# A nanobody against a Niabella porin family protein

The target is a porin family protein from Niabella, possibly one domain of it, and the binder is a 116-residue nanobody.

Target sequence: MYIKKLTLAIAAVMSTVMMNAQSGLGIQAGVNFANVAGKDVSGAKLKTGFQVGVNYDLKMSEEFSLQPGLNYLQNGLKATGTFGDNTSSELKLNLPFLQLPILFKYHPEVSDGNKVILAAGPYASYGIGKIKASSGNMSETEDWGNINDGGFKRFDAGVKLIIGYELRNGLSLNLNGDLGLTRAVEDVKAHYSAFGITLGYRFK

Starting design: EVQLVESGGGQVETGGSLRLSCQASGSTSSINFWAWFRQRPGKEREFVATIWRIYSWKTYGSSVKGRFTISRDNAKSTVYLQMNSLKPEDTAVYYCYAGYTDGGSWGQGTQVTVSS

This is the structural model for those sequences.
Amino acid sequence: MYIKKLTLAIAAVMSTVMMNAQSGLGIQAGVNFANVAGKDVSGAKLKTGFQVGVNYDLKMSEEFSLQPGLNYLQNGLKATGTFGDNTSSELKLNLPFLQLPILFKYHPEVSDGNKVILAAGPYASYGIGKIKASSGNMSETEDWGNINDGGFKRFDAGVKLIIGYELRNGLSLNLNGDLGLTRAVEDVKAHYSAFGITLGYRFK
Amino acid sequence: EVQLVESGGGQVETGGSLRLSCQASGSTSSINFWAWFRQRPGKEREFVATIWRIYSWKTYGSSVKGRFTISRDNAKSTVYLQMNSLKPEDTAVYYCYAGYTDGGSWGQGTQVTVSS
């Protein structure tokens, strides 16, 4: 009940912002390649997902801005294992997150209104929805916070880095790297990580 | 590669319980999942249970579902098999298995005997 009301409220706010587009507002969407990495993990593979979000540039100077944002992104991982009869199994995990980055953005002009984008800063993320695990044609979902059985942690905090190129008309192509600095799993020394490619648009 | 050492086997009466343990040493971060297999007298080795190391997705063989519970302690590189409501047909050598991306390691096995 409260989740539906929150979802509707978020959707209404986002719709209002889009309908009243102002200088500084940006949107982005793209692919996300996520993994869980660390000393206690080897052999994990990238899981492909998507990300979508909004941000707002708050000018600090001519070439620097502070950019808060709100992103939906799919973290996760793939893992494979081989049984003694040489049959193999693959586990895919989808871990949906709502991410709040606050980035320091350097955006010098390089040609006729086109800009190079370099941004970095902290983020905090919170797992939403349910964890989805799948193998072959089987799948299951599980609530967040199953910590006692090695569940994935719902909170993630880390550093986000973006490099990109923004055209005069506001269209951009961006690469991001996200490195979690908090543990992703209670009893394993591992952190969320992701790499992404997005197309962005900055209004006015 | 890892080395696996099983323990906890033995003899128990029908309806009883046993808890098997399997501790890994060596390059344990390479383990993607744990499994238990068993070989009953005169039969081929059969699957009992699995648990993934990073995410605790568990799978059980149909003959043990509801009676056996697999668990692990990643900090100790140990997997467990809690066997409840044991039946004479559960008599077998139980093998620990650690699965890697490419290959795996077997334990030496531990004997479980369930008497009438």
């Amino acid at each position: 009940m409260y989740i539906k009301k929150l979802t509707l409220a978020i959707a209404a706010v986002m719709s209002t912002v889009m309908m009243n587009a102002q200088s500084g507002l940006g949107i982005q969407a793209g692919v996300n390649f996520a993994n869980v990495a660390g000393k206690d993990v080897s052999g994990a593979k990238l899981k492909t997902g998507f990300q979508v979000g909004v941000n707002y540039d708050l000018k600090m100077s001519e070439e620097f801005s502070l950019q808060p944002g709100l992103n939906y992104l799919q973290n996760g991982l793939k893992a494979t294992g081989t049984f003694g009869d040489n049959t193999s199994s693959e586990l895919k995990l989808n871990l949906p997150f709502l991410q709040l980055p606050i980035l320091f953005k350097y955006h010098p002009e390089v040609s006729d209104g086109n800009k190079v984008i370099l941004a970095a800063g902290p983020y905090a993320s919170y797992g939403i929805g349910k964890i989805k695990a799948s193998s072959g044609n089987m799948s299951e979902t599980e609530d967040w916070g199953n910590i006692n059985d090695g569940g994935f942690k719902r909170f993630d905090a880390g550093v986000k880095l973006i490099i990109g190129y923004e055209l005069r008309n506001g269209l951009s192509l961006n690469l991001n790297g996200d490195l979690g600095l908090t543990r992703a799993v209670e009893d394993v020394k591992a952190h969320y990580s992701a790499f992404g490619i997005t197309l962005g648009y900055r209004f006015k | 590669e890892v080395q696996l050492v099983e323990s906890g086997g033995g003899q128990v009466e029908t309806g009883g319980s046993l808890r098997l343990s399997c501790q890994a040493s060596g390059s344990t971060s390479s383990i993607n999942f744990w499994a238990w297999f068993r070989q009953r007298p005169g039969k081929e080795r059969e699957f009992v249970a699995t648990i993934w190391r990073i995410y605790s997705w568990k799978t059980y063989g149909s003959s043990v579902k509801g009676r056996f519970t697999i668990s692990r302690d990643n900090a100790k590189s140990t997997v467990y098999l809690q066997m409840n409501s044991l039946k004479p047909e559960d008599t077998a050598v139980y093998y620990c298995y650690a699965g890697y991306t490419d290959g795996g390691s077997w334990g030496q096995g531990t004997q479980v005997t369930v008497s009438s």

Structures and changes in binding are all computed, with none measured in an experiment. Numbering runs sequentially along each chain, without an antibody scheme. Every mutation is made in the binder, on the baseline, meaning the best design so far.

At the start, the binder's CDR2 residues W52, I54, Y55 and W57 cover a largely nonpolar target surface that includes A79, L91, L93, A133 and F152. In CDR1, S29 meets the target loop at D40 and S42, while F33 rests on target G81 to F83. CDR3 hydrogen bonds to target T82 and G84.

## 1. Y55W

Y55W is disfavored by the calculation. The CDR2 tyrosine packs against target L91, L93, I131, A133 and F152 and hydrogen bonds to E142. With tryptophan, no reliable binding pose emerges, perhaps because the larger ring does not fit. The baseline stays.

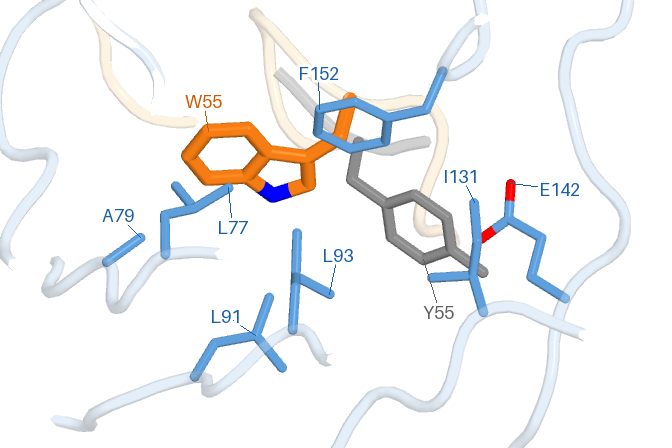
Y55W near target L91, L93, E142 and F152, with the old side chain gray, the new one orange and target residues blue. These views use one predicted model apiece and draw its polar contacts as dashes; the discussion ignores those that don't recur across predictions.

## 2. R53E

The calculation disfavors R53E, and it is dropped. In CDR2, arginine hydrogen bonds to the backbone of target D40, whereas glutamate finds no lasting partner. The pose shifts, and binder S29 loses contacts with target D40 and S42. Glutamate cannot donate the same bond, and its charge probably suits the nearby aspartate poorly.

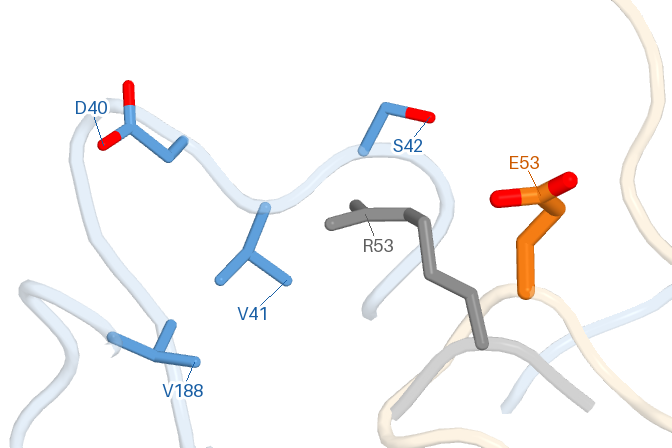
R53E beside target D40, V41 and S42.

## 3. W52Y

W52Y is disfavored, leaving the baseline as it is. The CDR2 tryptophan lies across target A79, T80, S89 and L91, while the tyrosine variant cannot be placed with confidence. A smaller ring may cover too little of these strands.

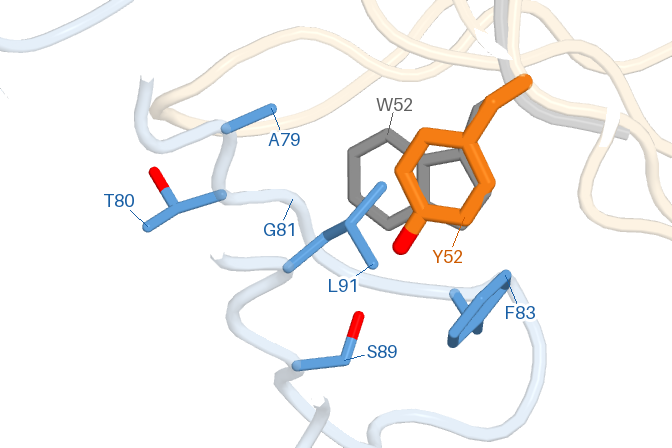
W52Y with target A79, T80, S89 and L91.

## 4. R53K

R53K makes little difference to the calculation and is not kept. Lysine preserves the hydrogen bond to the target D40 backbone. Taken with the glutamate result, this suggests that a positively charged donor suits the position.

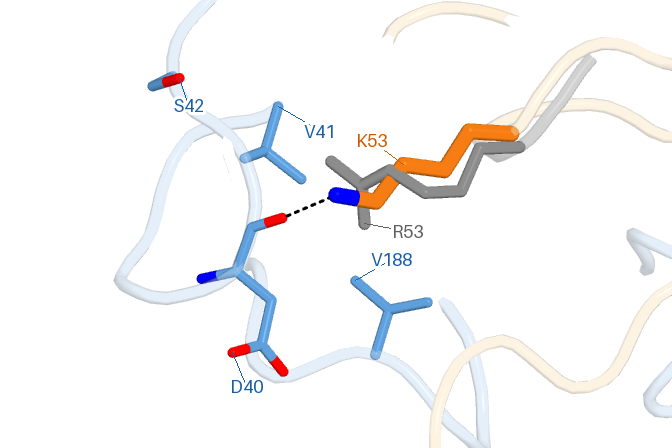
R53K beside target D40, V41 and S42.

## 5. Y100F

With Y100F, predicted binding is about level, so tyrosine stays. Both residues join CDR3 to target T82 through a backbone-to-backbone hydrogen bond, which needs no side-chain hydroxyl.

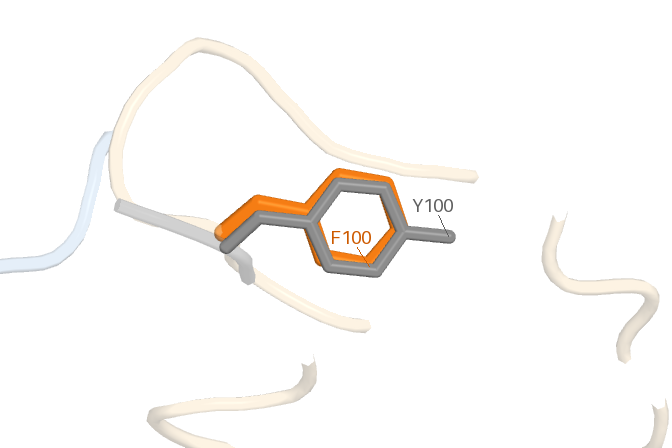
Y100F, with no target residue close enough to be drawn.

## 6. F33V/W52H

F33V/W52H is strongly disfavored by the calculation and is discarded. Binder F33 packs against target G81, T82 and F83, and binder W52 covers the adjoining strand surface. Shrinking both leaves no dependable pose. Lost nonpolar coverage is a plausible cause, but the effect cannot be assigned to either mutation.

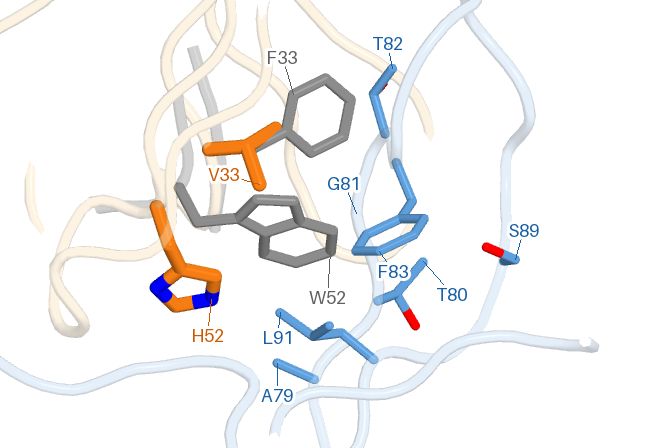
F33V/W52H near target A79, G81, F83 and L91.

## 7. I54F

The calculation favors I54F, which becomes the baseline. Isoleucine touches target F152 and V188; phenylalanine keeps F152 and reaches V41 instead of V188. Binder S29 also gains contacts with target V41 and S42, although binder R72 loses its bond to the target D149 backbone. The ring likely fills this hydrophobic patch more completely.

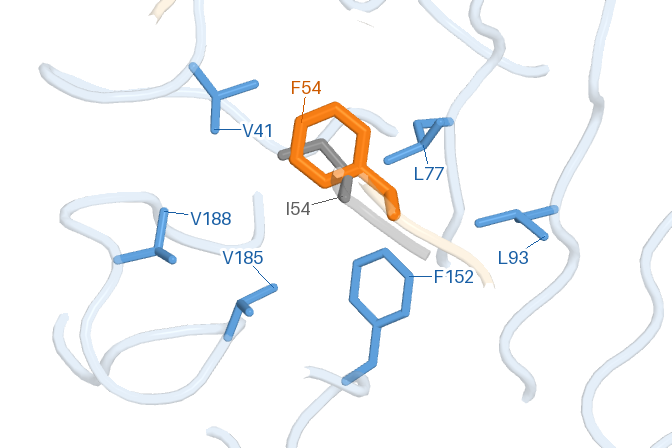
I54F with target V41, L77, F152 and V188.

## 8. F54W

F54W is neither favored nor disfavored. Tryptophan retains target V41 and F152 and also touches L77. The site seems to accept either aromatic ring, with no evident benefit from the extra size. F54 remains.

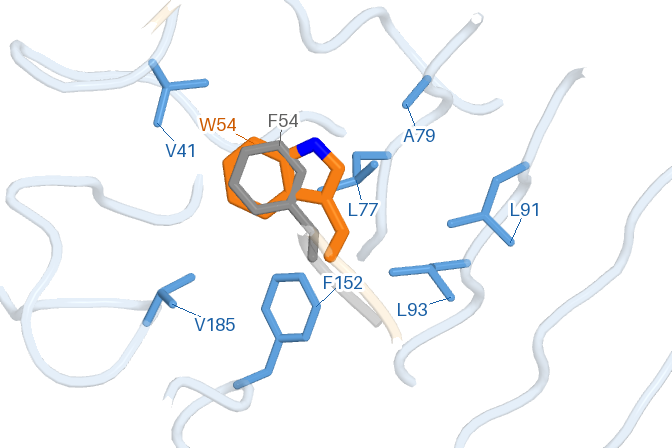
F54W among target V41, L77, L91 and F152.

## 9. F33I

F33I is favored by the calculation and is carried forward. Isoleucine keeps target G81 and F83 but gives up T82. Nearby, binder W52 gains target G81, binder F54 gains target A79, and binder R72 recovers its bond to target D149. The smaller side chain may let CDR2 settle more closely.

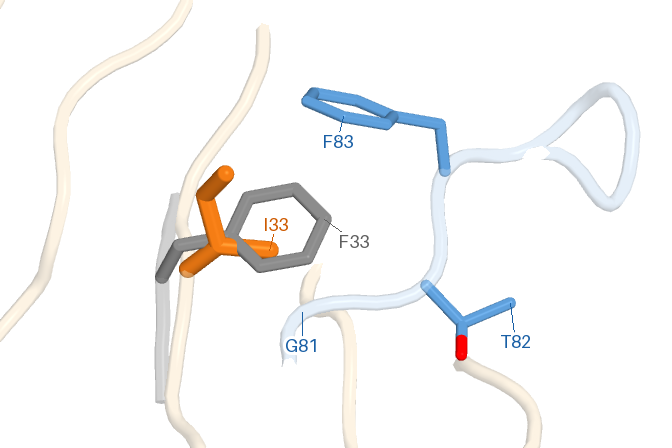
F33I against target G81, T82 and F83.

## 10. F54K

The calculation strongly disfavors F54K, so the baseline holds. Phenylalanine now sits among target V41, L77, A79 and F152, and lysine yields no trustworthy pose. Replacing a ring with a charged group in such nonpolar surroundings is probably costly.

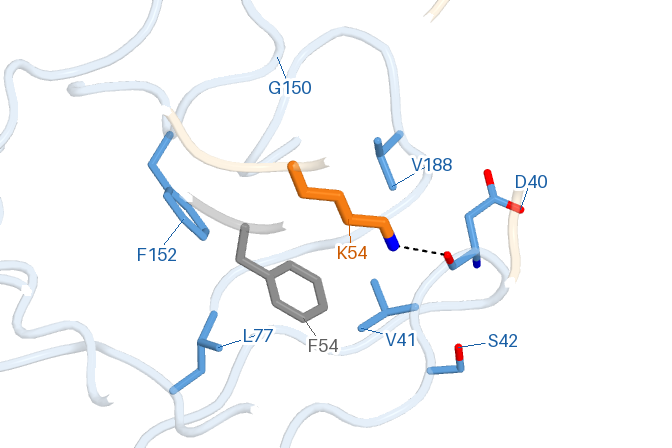
F54K near target V41, L77 and F152.

## 11. Y55I/S56K

Y55I/S56K is favored, and both mutations enter the baseline. Isoleucine gives up the tyrosine's hydrogen bonds to target E140 and E142, but keeps L93, A133 and E142 in contact and adds L91. Serine only grazes target E142 and D149, whereas lysine packs against both, makes a backbone hydrogen bond with E142 and forms a salt bridge with D149.

A compact hydrophobe plausibly suits the leucines, and a positive charge the acidic residues beside them. Neither mutation is tested alone, so the credit belongs to the pair.

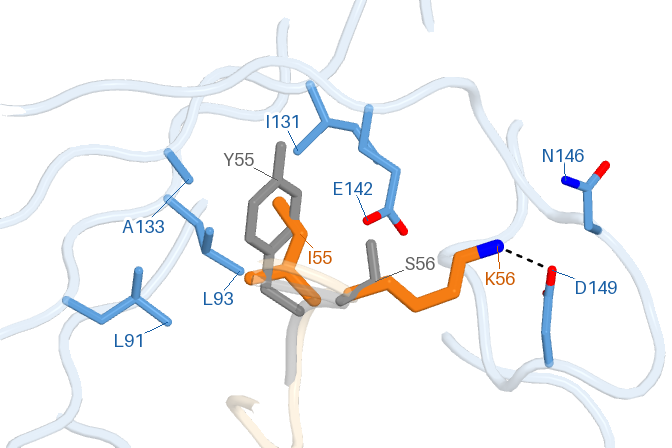
Y55I/S56K with target L91, L93, E142 and D149.

## 12. Y100W

Y100W leaves the calculation essentially unmoved and is not adopted. The backbone hydrogen bonds to target T82 persist. Binder T101 adds one to target T80, with no clear predicted gain.

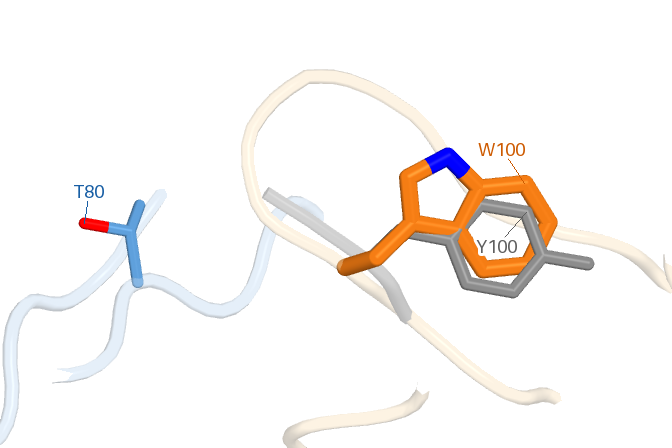
Y100W near target T80.

## 13. Y100I

The calculation is also indifferent to Y100I, and tyrosine is retained. Isoleucine keeps the backbone-to-backbone bond with target T82, although another bond to that residue disappears. Even an aromatic ring seems unnecessary here.

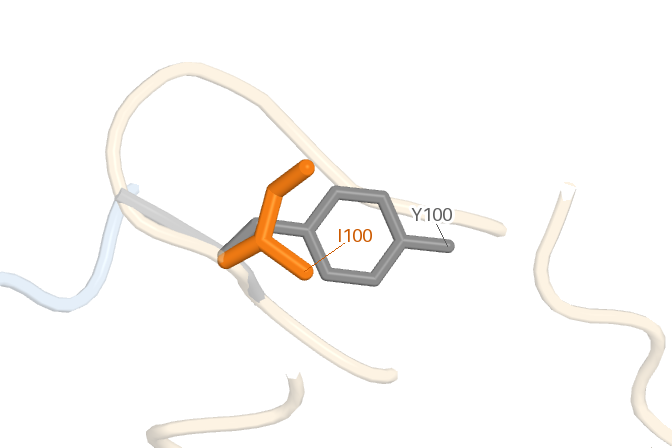
Y100I, with no target residue near enough to be drawn.

## 14. F54A

F54A is heavily disfavored and is set aside. Phenylalanine packs against target V41, L77, A79, L91 and F152, while alanine merely brushes L91, L93 and F152. Binder S29 and N32 also lose bonds to target S42 and G43. A methyl group likely leaves the patch unfilled and the adjacent loop less supported.

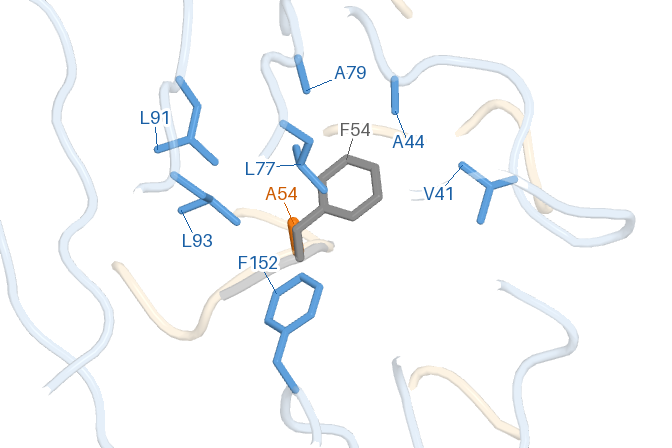
F54A among target V41, L77, A79, L91 and F152.

## 15. F54I

F54I, a return to the starting residue, is strongly disfavored by the calculation and is not kept. Of the ring's target partners, only F152 remains. Binder S29 loses contacts with target V41 and S42, and binder N32 its bond to target G43. Hydrophobicity alone appears insufficient without the reach of a ring.

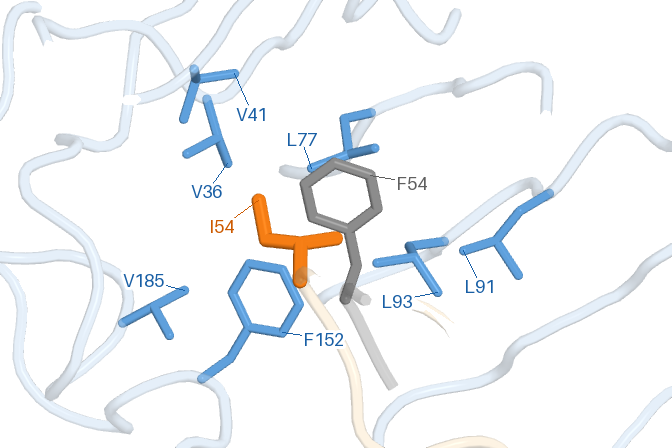
F54I with target V41, L77, L91 and F152.

## The final design

The best design overall comes from variant 11 and carries F33I/I54F/Y55I/S56K. The calculation strongly favors it over the start, and its predicted interface is of moderate confidence.

Final sequence: EVQLVESGGGQVETGGSLRLSCQASGSTSSINIWAWFRQRPGKEREFVATIWRFIKWKTYGSSVKGRFTISRDNAKSTVYLQMNSLKPEDTAVYYCYAGYTDGGSWGQGTQVTVSS

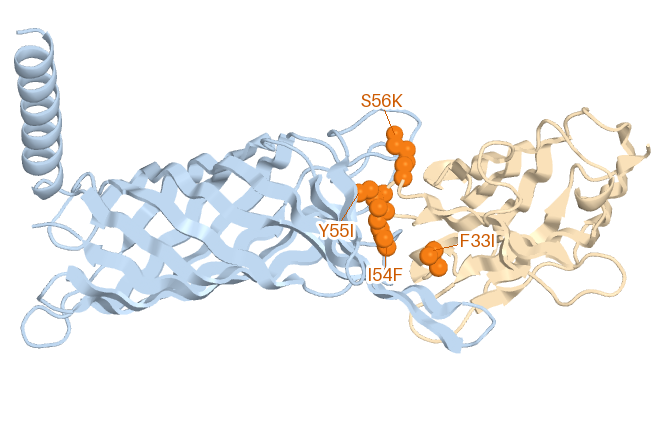
The whole final complex, with the target pale blue, the binder pale orange and side chains that differ from the start as orange spheres.

## What this target wants from a binder

The predictions favor an interface centered on CDR2. Binder position 54 needs an aromatic ring, phenylalanine or tryptophan, for the patch around target V41, L77 and F152. Tryptophan is preferred at binder 52, across the target strands at T80 and L91, and arginine or lysine at binder 53, by the target D40 backbone. Binder I55 and K56 are favored together, facing the target's leucines and its acidic E142 and D149, respectively.

In CDR1, isoleucine at 33 is favored over phenylalanine against target G81 and F83. Binder 100 works through its backbone and tolerates every side chain tried. Binder S29, N32, W57 and Y97 also make modelled contacts, but their preferences are untested.

The predictions argue against alanine, isoleucine or lysine at binder 54, glutamate at 53, tryptophan at 55, tyrosine at 52, and the combination F33V/W52H.